Q: The target is the archaeal hydrogenase 3 maturation endopeptidase HyCI: MERVKIMVLGVGSTIRGDDGAGPEVASELESLSLPGVLAVDASTSPESFVGWVEEHRPEHLIIVDVADMGLRPGEVRRIPKEKIGGEFLSTHSLPLTVLWEMLEEAAGEVVLLGIQPYTTALGSEMSEPVKSAVRRVVELIAEGRWGEVEELS

The starting minibinder is: LTPAEGARRREFMPHLIHAVVDYSQERPDFAEIPEEEAMAELRRRLAALGDAEQFELNLGSVRRLLRLMAEDLRQ

The predicted pose of the binder on its target:
Amino acid sequence: MERVKIMVLGVGSTIRGDDGAGPEVASELESLSLPGVLAVDASTSPESFVGWVEEHRPEHLIIVDVADMGLRPGEVRRIPKEKIGGEFLSTHSLPLTVLWEMLEEAAGEVVLLGIQPYTTALGSEMSEPVKSAVRRVVELIAEGRWGEVEELS
Amino acid sequence: LTPAEGARRREFMPHLIHAVVDYSQERPDFAEIPEEEAMAELRRRLAALGDAEQFELNLGSVRRLLRLMAEDLRQ
């Protein structure tokens, strides 16, 4: 069995406009059938995939999610661990900080890529800036270039 | 792990996470519960879900999650 080097979790809701960006990145990466890459649509429950990450023990775990970073729509940032706060998954679900610790024990590196949305209104379509961001993120991941993404300051 | 063993662990992990989250929300004093008390309660909950064997095979993961949740709640 080929070893998974890069695992991608696309987080978000496809019925909420730009919030579908993470799942779309995962879907596009899956369609490319890249060697050593396992991309998964994690929907709004990334904690359900801890067992998958533990099974594969990837060298790199990339989480792609939409985040309001106060930037222009479609901007992408690498979000450092200390800035992940409780806004992700923090209500009834496992806090992202706890999730991150569990994932770090299972993967060599955990990377969070945040995409700035234009709208996440229920029933809206993904905006053009975010569609472009999805294509860029897919390319970055396919080429192993997520380290070039500007860190959120 | 064999494919079958991997599948059982993958199914167990969400059950464990959700049980710990539910327990932590039911107990305002969760961060102060002695670890062995929390382990005993989680053992009962996961056994009720049919996960007794997986609980015993994954004690380290259970303890680690309990500690992480307690630490998070203290902040």

A: All structures and binding effects here are computed predictions, with no experimental measurements behind them.

Q: In the binder's first helix, H18 grazes target E47. True or false: H18→E would favor binding.

A: False; predicted binding stays about the same. E18 makes no lasting target contact, so this position seems to contribute little. The starting design remains the parent sequence.

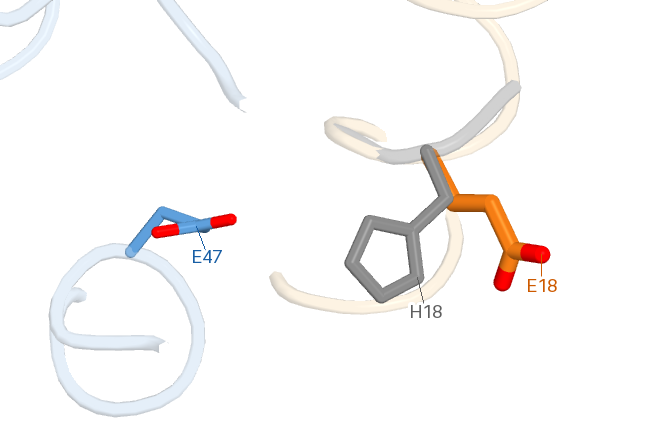
H18→E near target E47, with the old side chain gray, the new one orange and target residues blue. These views use one predicted model apiece and draw its polar contacts as dashes; the text counts only contacts that most of the models share.

Q: Also in helix 1, G6 brushes target E55 and M13 rests on target G51. How do G6→R and M13→F together change affinity?

A: They probably leave it unchanged, and neither is kept. The modelled pose is too uncertain to say what either side chain does.

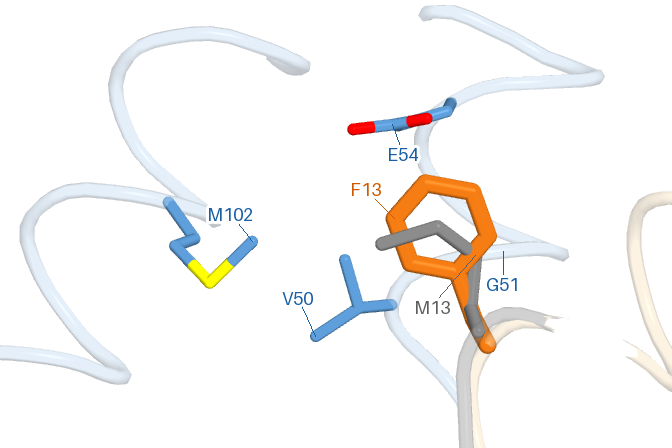
M13→F with target V50, G51, E54 and M102.

Q: Binder R10 lies against target G51 and W52 and forms a salt bridge with E55. P14 meets target S48, V21 meets S93 and L94, and R64 in helix 3 pairs with E105. Do R10→Q, P14→Y, V21→I and R64→M make the binder stick better?

A: No, predicted binding is worse. No reliable pose emerges. Removing two arginines that pair with glutamates is a plausible cost, but the swaps cannot be separated.

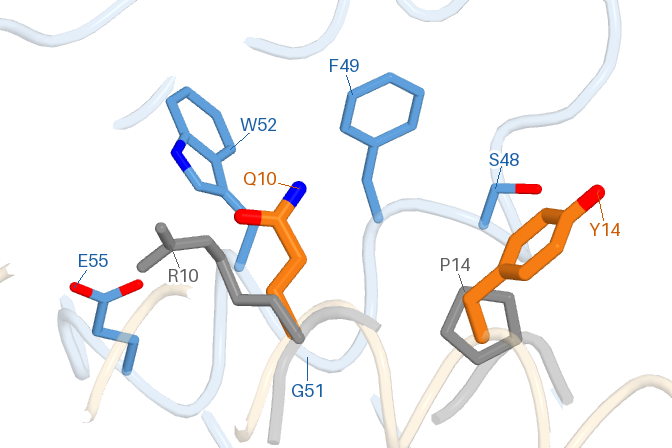
R10→Q and P14→Y with target S48, G51, W52 and E55.

Q: Binder M13 touches target G51, while S61 in helix 3 has no steady contact. Should I prioritize M13→F with S61→W?

A: Yes, predicted binding rises, and this becomes the parent sequence. F13 covers target V50, G51, E54 and M102, and W61 reaches E54, M102 and E105, though binder I17 loses V50. The rings likely bury more surface, with F13 exploiting the room over a glycine. Neither swap is tested alone, so they share the credit.

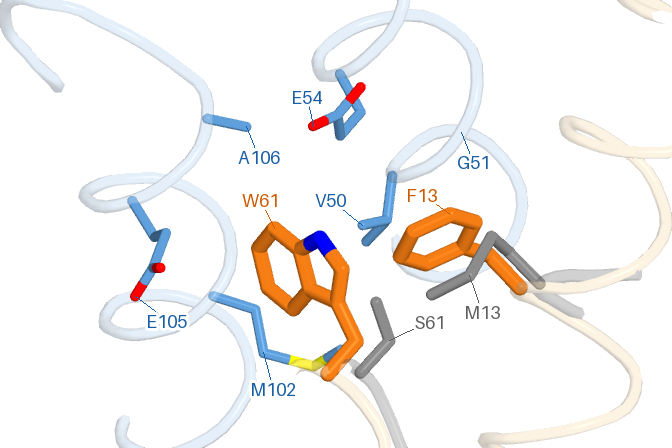
M13→F and S61→W with target V50, G51, E54, M102 and E105.

Q: I17 in helix 1 contacts target E47, L94 and M102. True or false: I17→H would favor binding.

A: False; predicted binding is far worse. The pose is unresolved, but a polar ring probably suits the greasy L94 and M102 poorly.

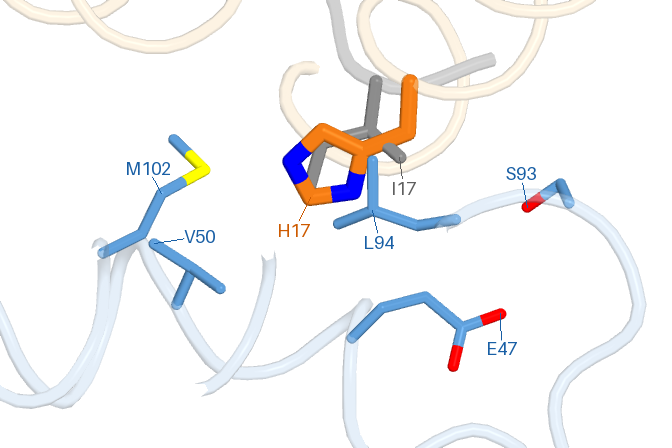
I17→H with target E47, L94 and M102.

Q: Binder R10 lies along target G51 and W52 and pairs with E55. How does R10→Q alone change affinity?

A: It probably lowers it. There is no dependable pose, but glutamine is shorter and uncharged, so losing the salt bridge is a likely cause.

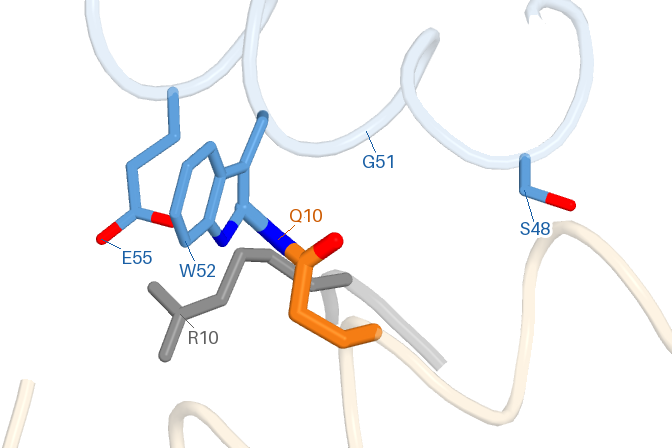
R10→Q with target G51, W52 and E55.

Q: Binder R9 forms a salt bridge with target E54, and F13 covers V50, G51, E54 and M102. In helix 3, L68 touches target V98 and E101, while D72 touches P95 and V98 and hydrogen-bonds to T97. Do R9→N, F13→L, L68→Y and D72→A improve binding?

A: No, it is predicted to be far worse. The complex cannot be modelled with confidence. Losing the F13 ring or the D72 hydrogen bond may matter, but no swap is isolated.

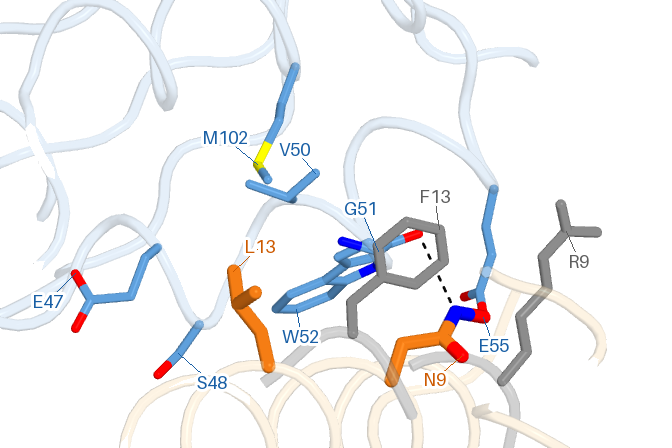
F13→L and R9→N with target V50, G51, W52 and M102.

Q: Should I prioritize R9→Q, in helix 1, where the arginine pairs with target E54?

A: Yes, predicted binding rises, and Q9 joins the parent sequence. It only skims E54, so the contacts do not explain the gain. This salt bridge appears dispensable, unlike the one next door at R10.

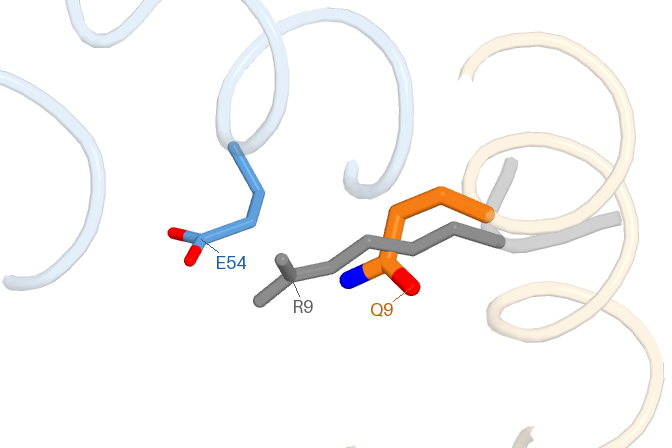
R9→Q beside target E54.

Q: Binder I17 sits against target L94 and M102. True or false: I17→K would favor binding.

A: False; predicted binding falls sharply, with no trustworthy pose. Lysine would bring a charge to a nonpolar patch. Together with the histidine result, this suggests position 17 needs a hydrophobic side chain.

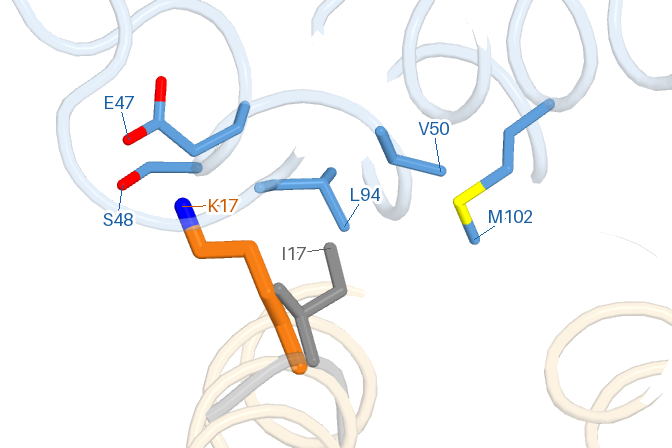
I17→K overlaid on the parent's pose, with target V50, L94 and M102.

Q: Binder F13 covers target V50, G51 and E54, and D72 contacts P95, T97 and V98. M39 in helix 2 and L66 in helix 3 have no steady target contact. How do F13→K, M39→I, L66→F and D72→A change affinity?

A: They probably lower it greatly. K13 forms a salt bridge with E54 but leaves V50 and G51, A72 keeps only P95, and I39 and F66 stay off the target. Binder W61 loses target E54, E105 and A106. Binder I17 regains V50 and Q25 hydrogen-bonds to target S93, but the new contacts apparently cannot replace the lost packing.

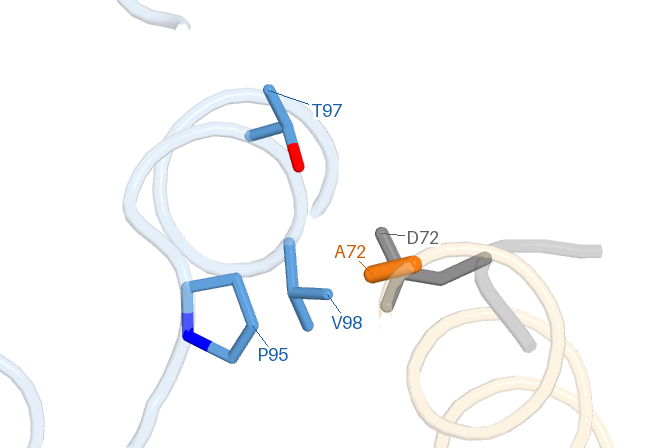
D72→A with target P95, T97 and V98.

Q: Binder F13 lies over target V50, G51 and E54, V21 meets S93 and L94, L68 meets V98 and E101, and D72 bonds to T97. Do F13→Q, V21→T, L68→M and D72→N strengthen binding?

A: No, the prediction is far worse, and the binder's placement is uncertain. Making positions 13 and 21 polar may weaken hydrophobic contact, though any of the swaps could contribute.

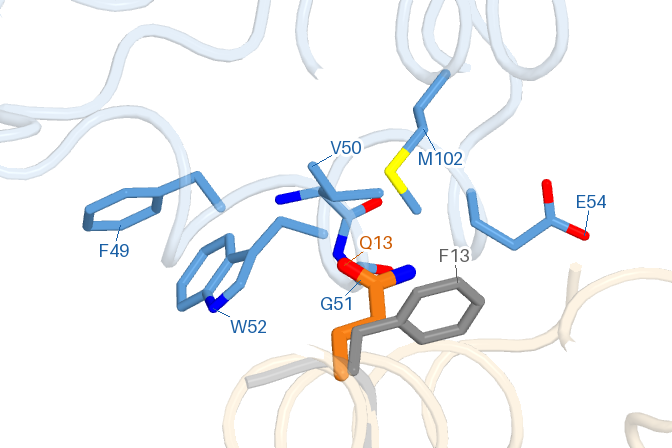
F13→Q overlaid on the parent's pose, with target V50, G51 and E54.

Q: Binder R10 touches target W52 and pairs with E55, and F13 covers V50, G51 and E54. In helix 3, R64 grazes target E101 and E105, and L65 meets M102. Should I prioritize R10→L, F13→Y, R64→E and L65→G?

A: No, predicted binding drops steeply. With no clear pose, the reasons are tentative: L10 cannot form a salt bridge, E64 puts an acid near acids, and G65 removes a side chain and may loosen the helix.

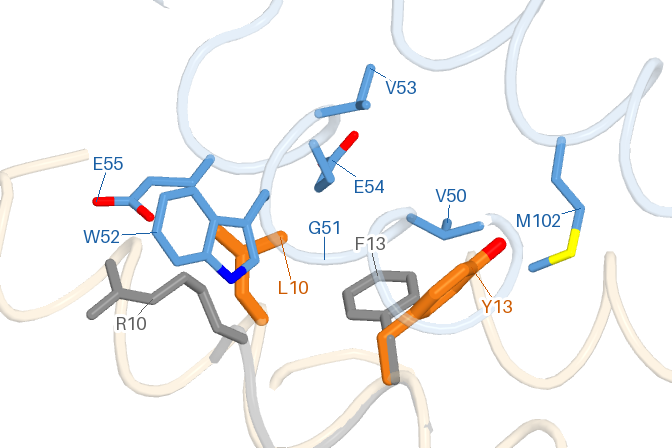
F13→Y and R10→L overlaid on the parent's pose, with target V50, G51, W52, E54 and E55.

Q: Binder F13 contacts target V50, G51 and E54, while D72 touches P95 and V98 and bonds to T97. True or false: F13→Y with D72→Y would favor binding.

A: False; predicted binding is worse. Both tyrosines keep their positions' packing partners, but the T97 hydrogen bond disappears and binder W61 loses target A106. The missing bond may be the cost, though the added hydroxyl at 13 could also matter.

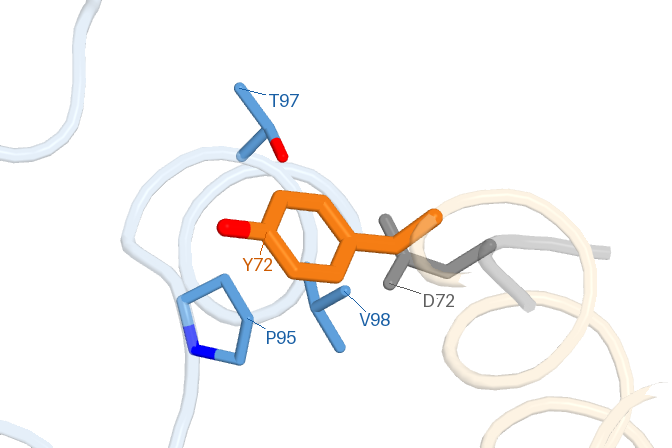
D72→Y with target P95, T97 and V98.

Q: M69 in helix 3 rests against target P95 and V98. How does M69→L change affinity?

A: It probably lowers it. L69 keeps P95 but loses V98, and binder I17 loses target M102. The shorter, branched leucine seems unable to match methionine's reach.

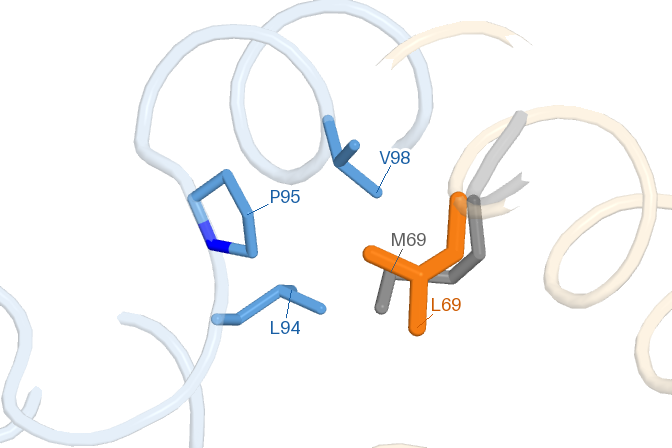
M69→L with target L94, P95 and V98.

Q: Binder G6 brushes target E55, while L16 and H18 in helix 1 and E71 in helix 3 make no steady contact. Do G6→R, L16→A, H18→D and E71→R make the binder stick better?

A: Yes, predicted binding improves, and all four enter the parent sequence. R6 forms a salt bridge with target E55 and R71 with E101, while A16 and D18 stay clear. Binder R64 and L68 gain target M102, and I17 trades M102 for V50; P14 loses S48 and W61 loses E105. Better charge matching is a plausible reason, but no swap earns sole credit, and G6→R brought no gain when paired earlier with M13→F.

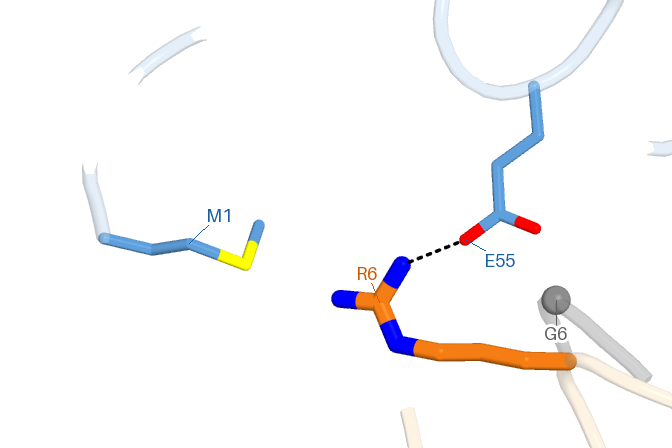
G6→R with target M1 and E55.

Q: Binder R10 meets target G51, W52 and E55, V21 meets S93 and L94, L68 meets V98, E101 and M102, and D72 meets P95, T97 and V98. Should I prioritize R10→E, V21→F, L68→K and D72→I?

A: No, predicted binding falls a long way. E10 touches target S48 and hydrogen-bonds to W52 but loses the E55 salt bridge, and I72 keeps only V98. F21 adds target H92, and K68 adds salt bridges to E101 and E105. Elsewhere the contacts shift, with binder F13 losing E54 and I17 losing V50. Reversing the charge near E55 and dropping the T97 bond may outweigh the gains.

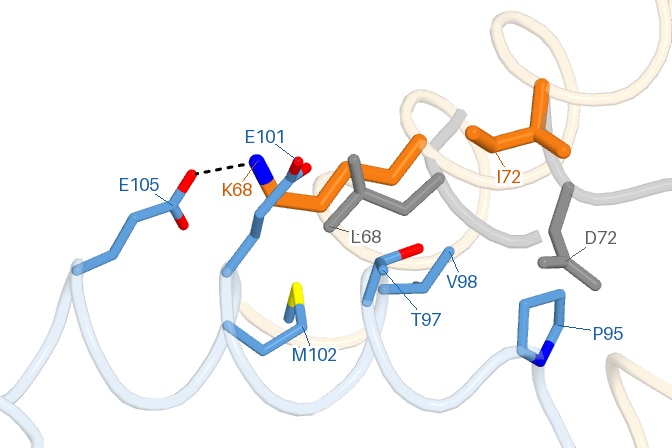
L68→K and D72→I with target P95, T97, V98, E101 and E105.

Q: Binder M69 touches target P95 and V98. True or false: M69→F would favor binding.

A: False; predicted binding is far worse, with no convincing pose. A rigid ring may crowd this spot. Since leucine also fares worse, methionine's slender, flexible shape seems to matter beyond its hydrophobicity.

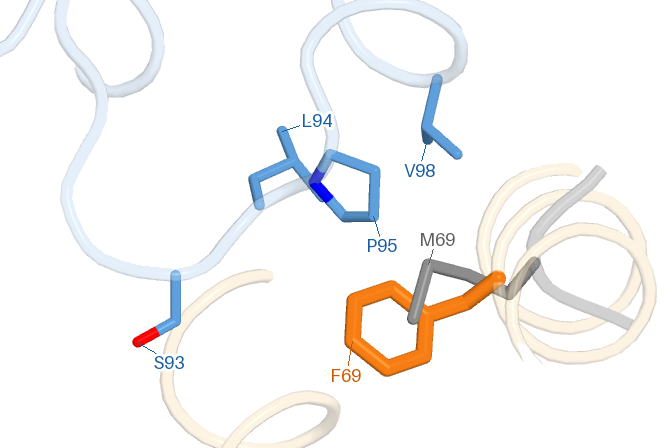
M69→F with target L94, P95 and V98.

Q: Which design is best overall?

A: The one carrying G6→R, R9→Q, M13→F, L16→A, H18→D, S61→W and E71→R. It is predicted to bind far better than the start, with a confidently modelled interface: LTPAERARQREFFPHAIDAVVDYSQERPDFAEIPEEEAMAELRRRLAALGDAEQFELNLGWVRRLLRLMARDLRQ

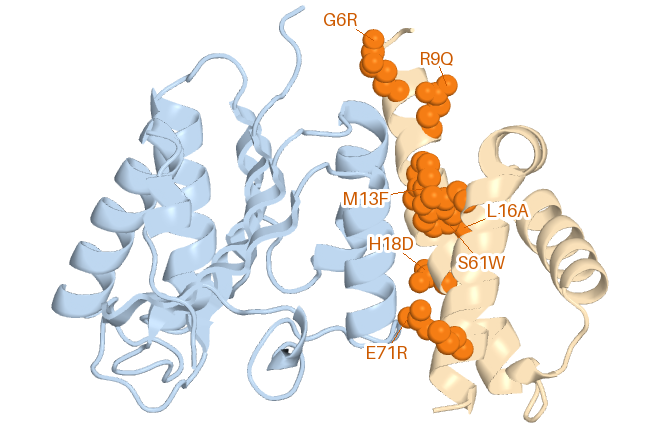
The final complex, with the target pale blue, the binder pale orange and side chains that differ from the start as orange spheres.

Q: What does this target want from a binder?

A: The predictions favor a hydrophobic center flanked by positive charge, supplied by helices 1 and 3. Aromatic F13 and W61, introduced together, cover target V50, G51, E54 and M102. Aliphatic I17, V21, L65 and L68 spread over V50, L94, V98 and M102, and flexible M69 fits against P95 and V98.

Around these, they favor arginine at binder position 10 facing target E55, with support from R6 at E55, R71 at E101 and R64 along E101 and E105. D72 supplies a hydrogen bond to T97, and every design replacing it fares worse, though always alongside other swaps.

They disfavor histidine or lysine at 17, leucine or phenylalanine at 69, and loss of the charge at 10. Salt bridges alone are no guarantee: position 9 does better with glutamine, and designs with lysine at 13 or 68 gain ion pairs yet have far weaker predicted binding.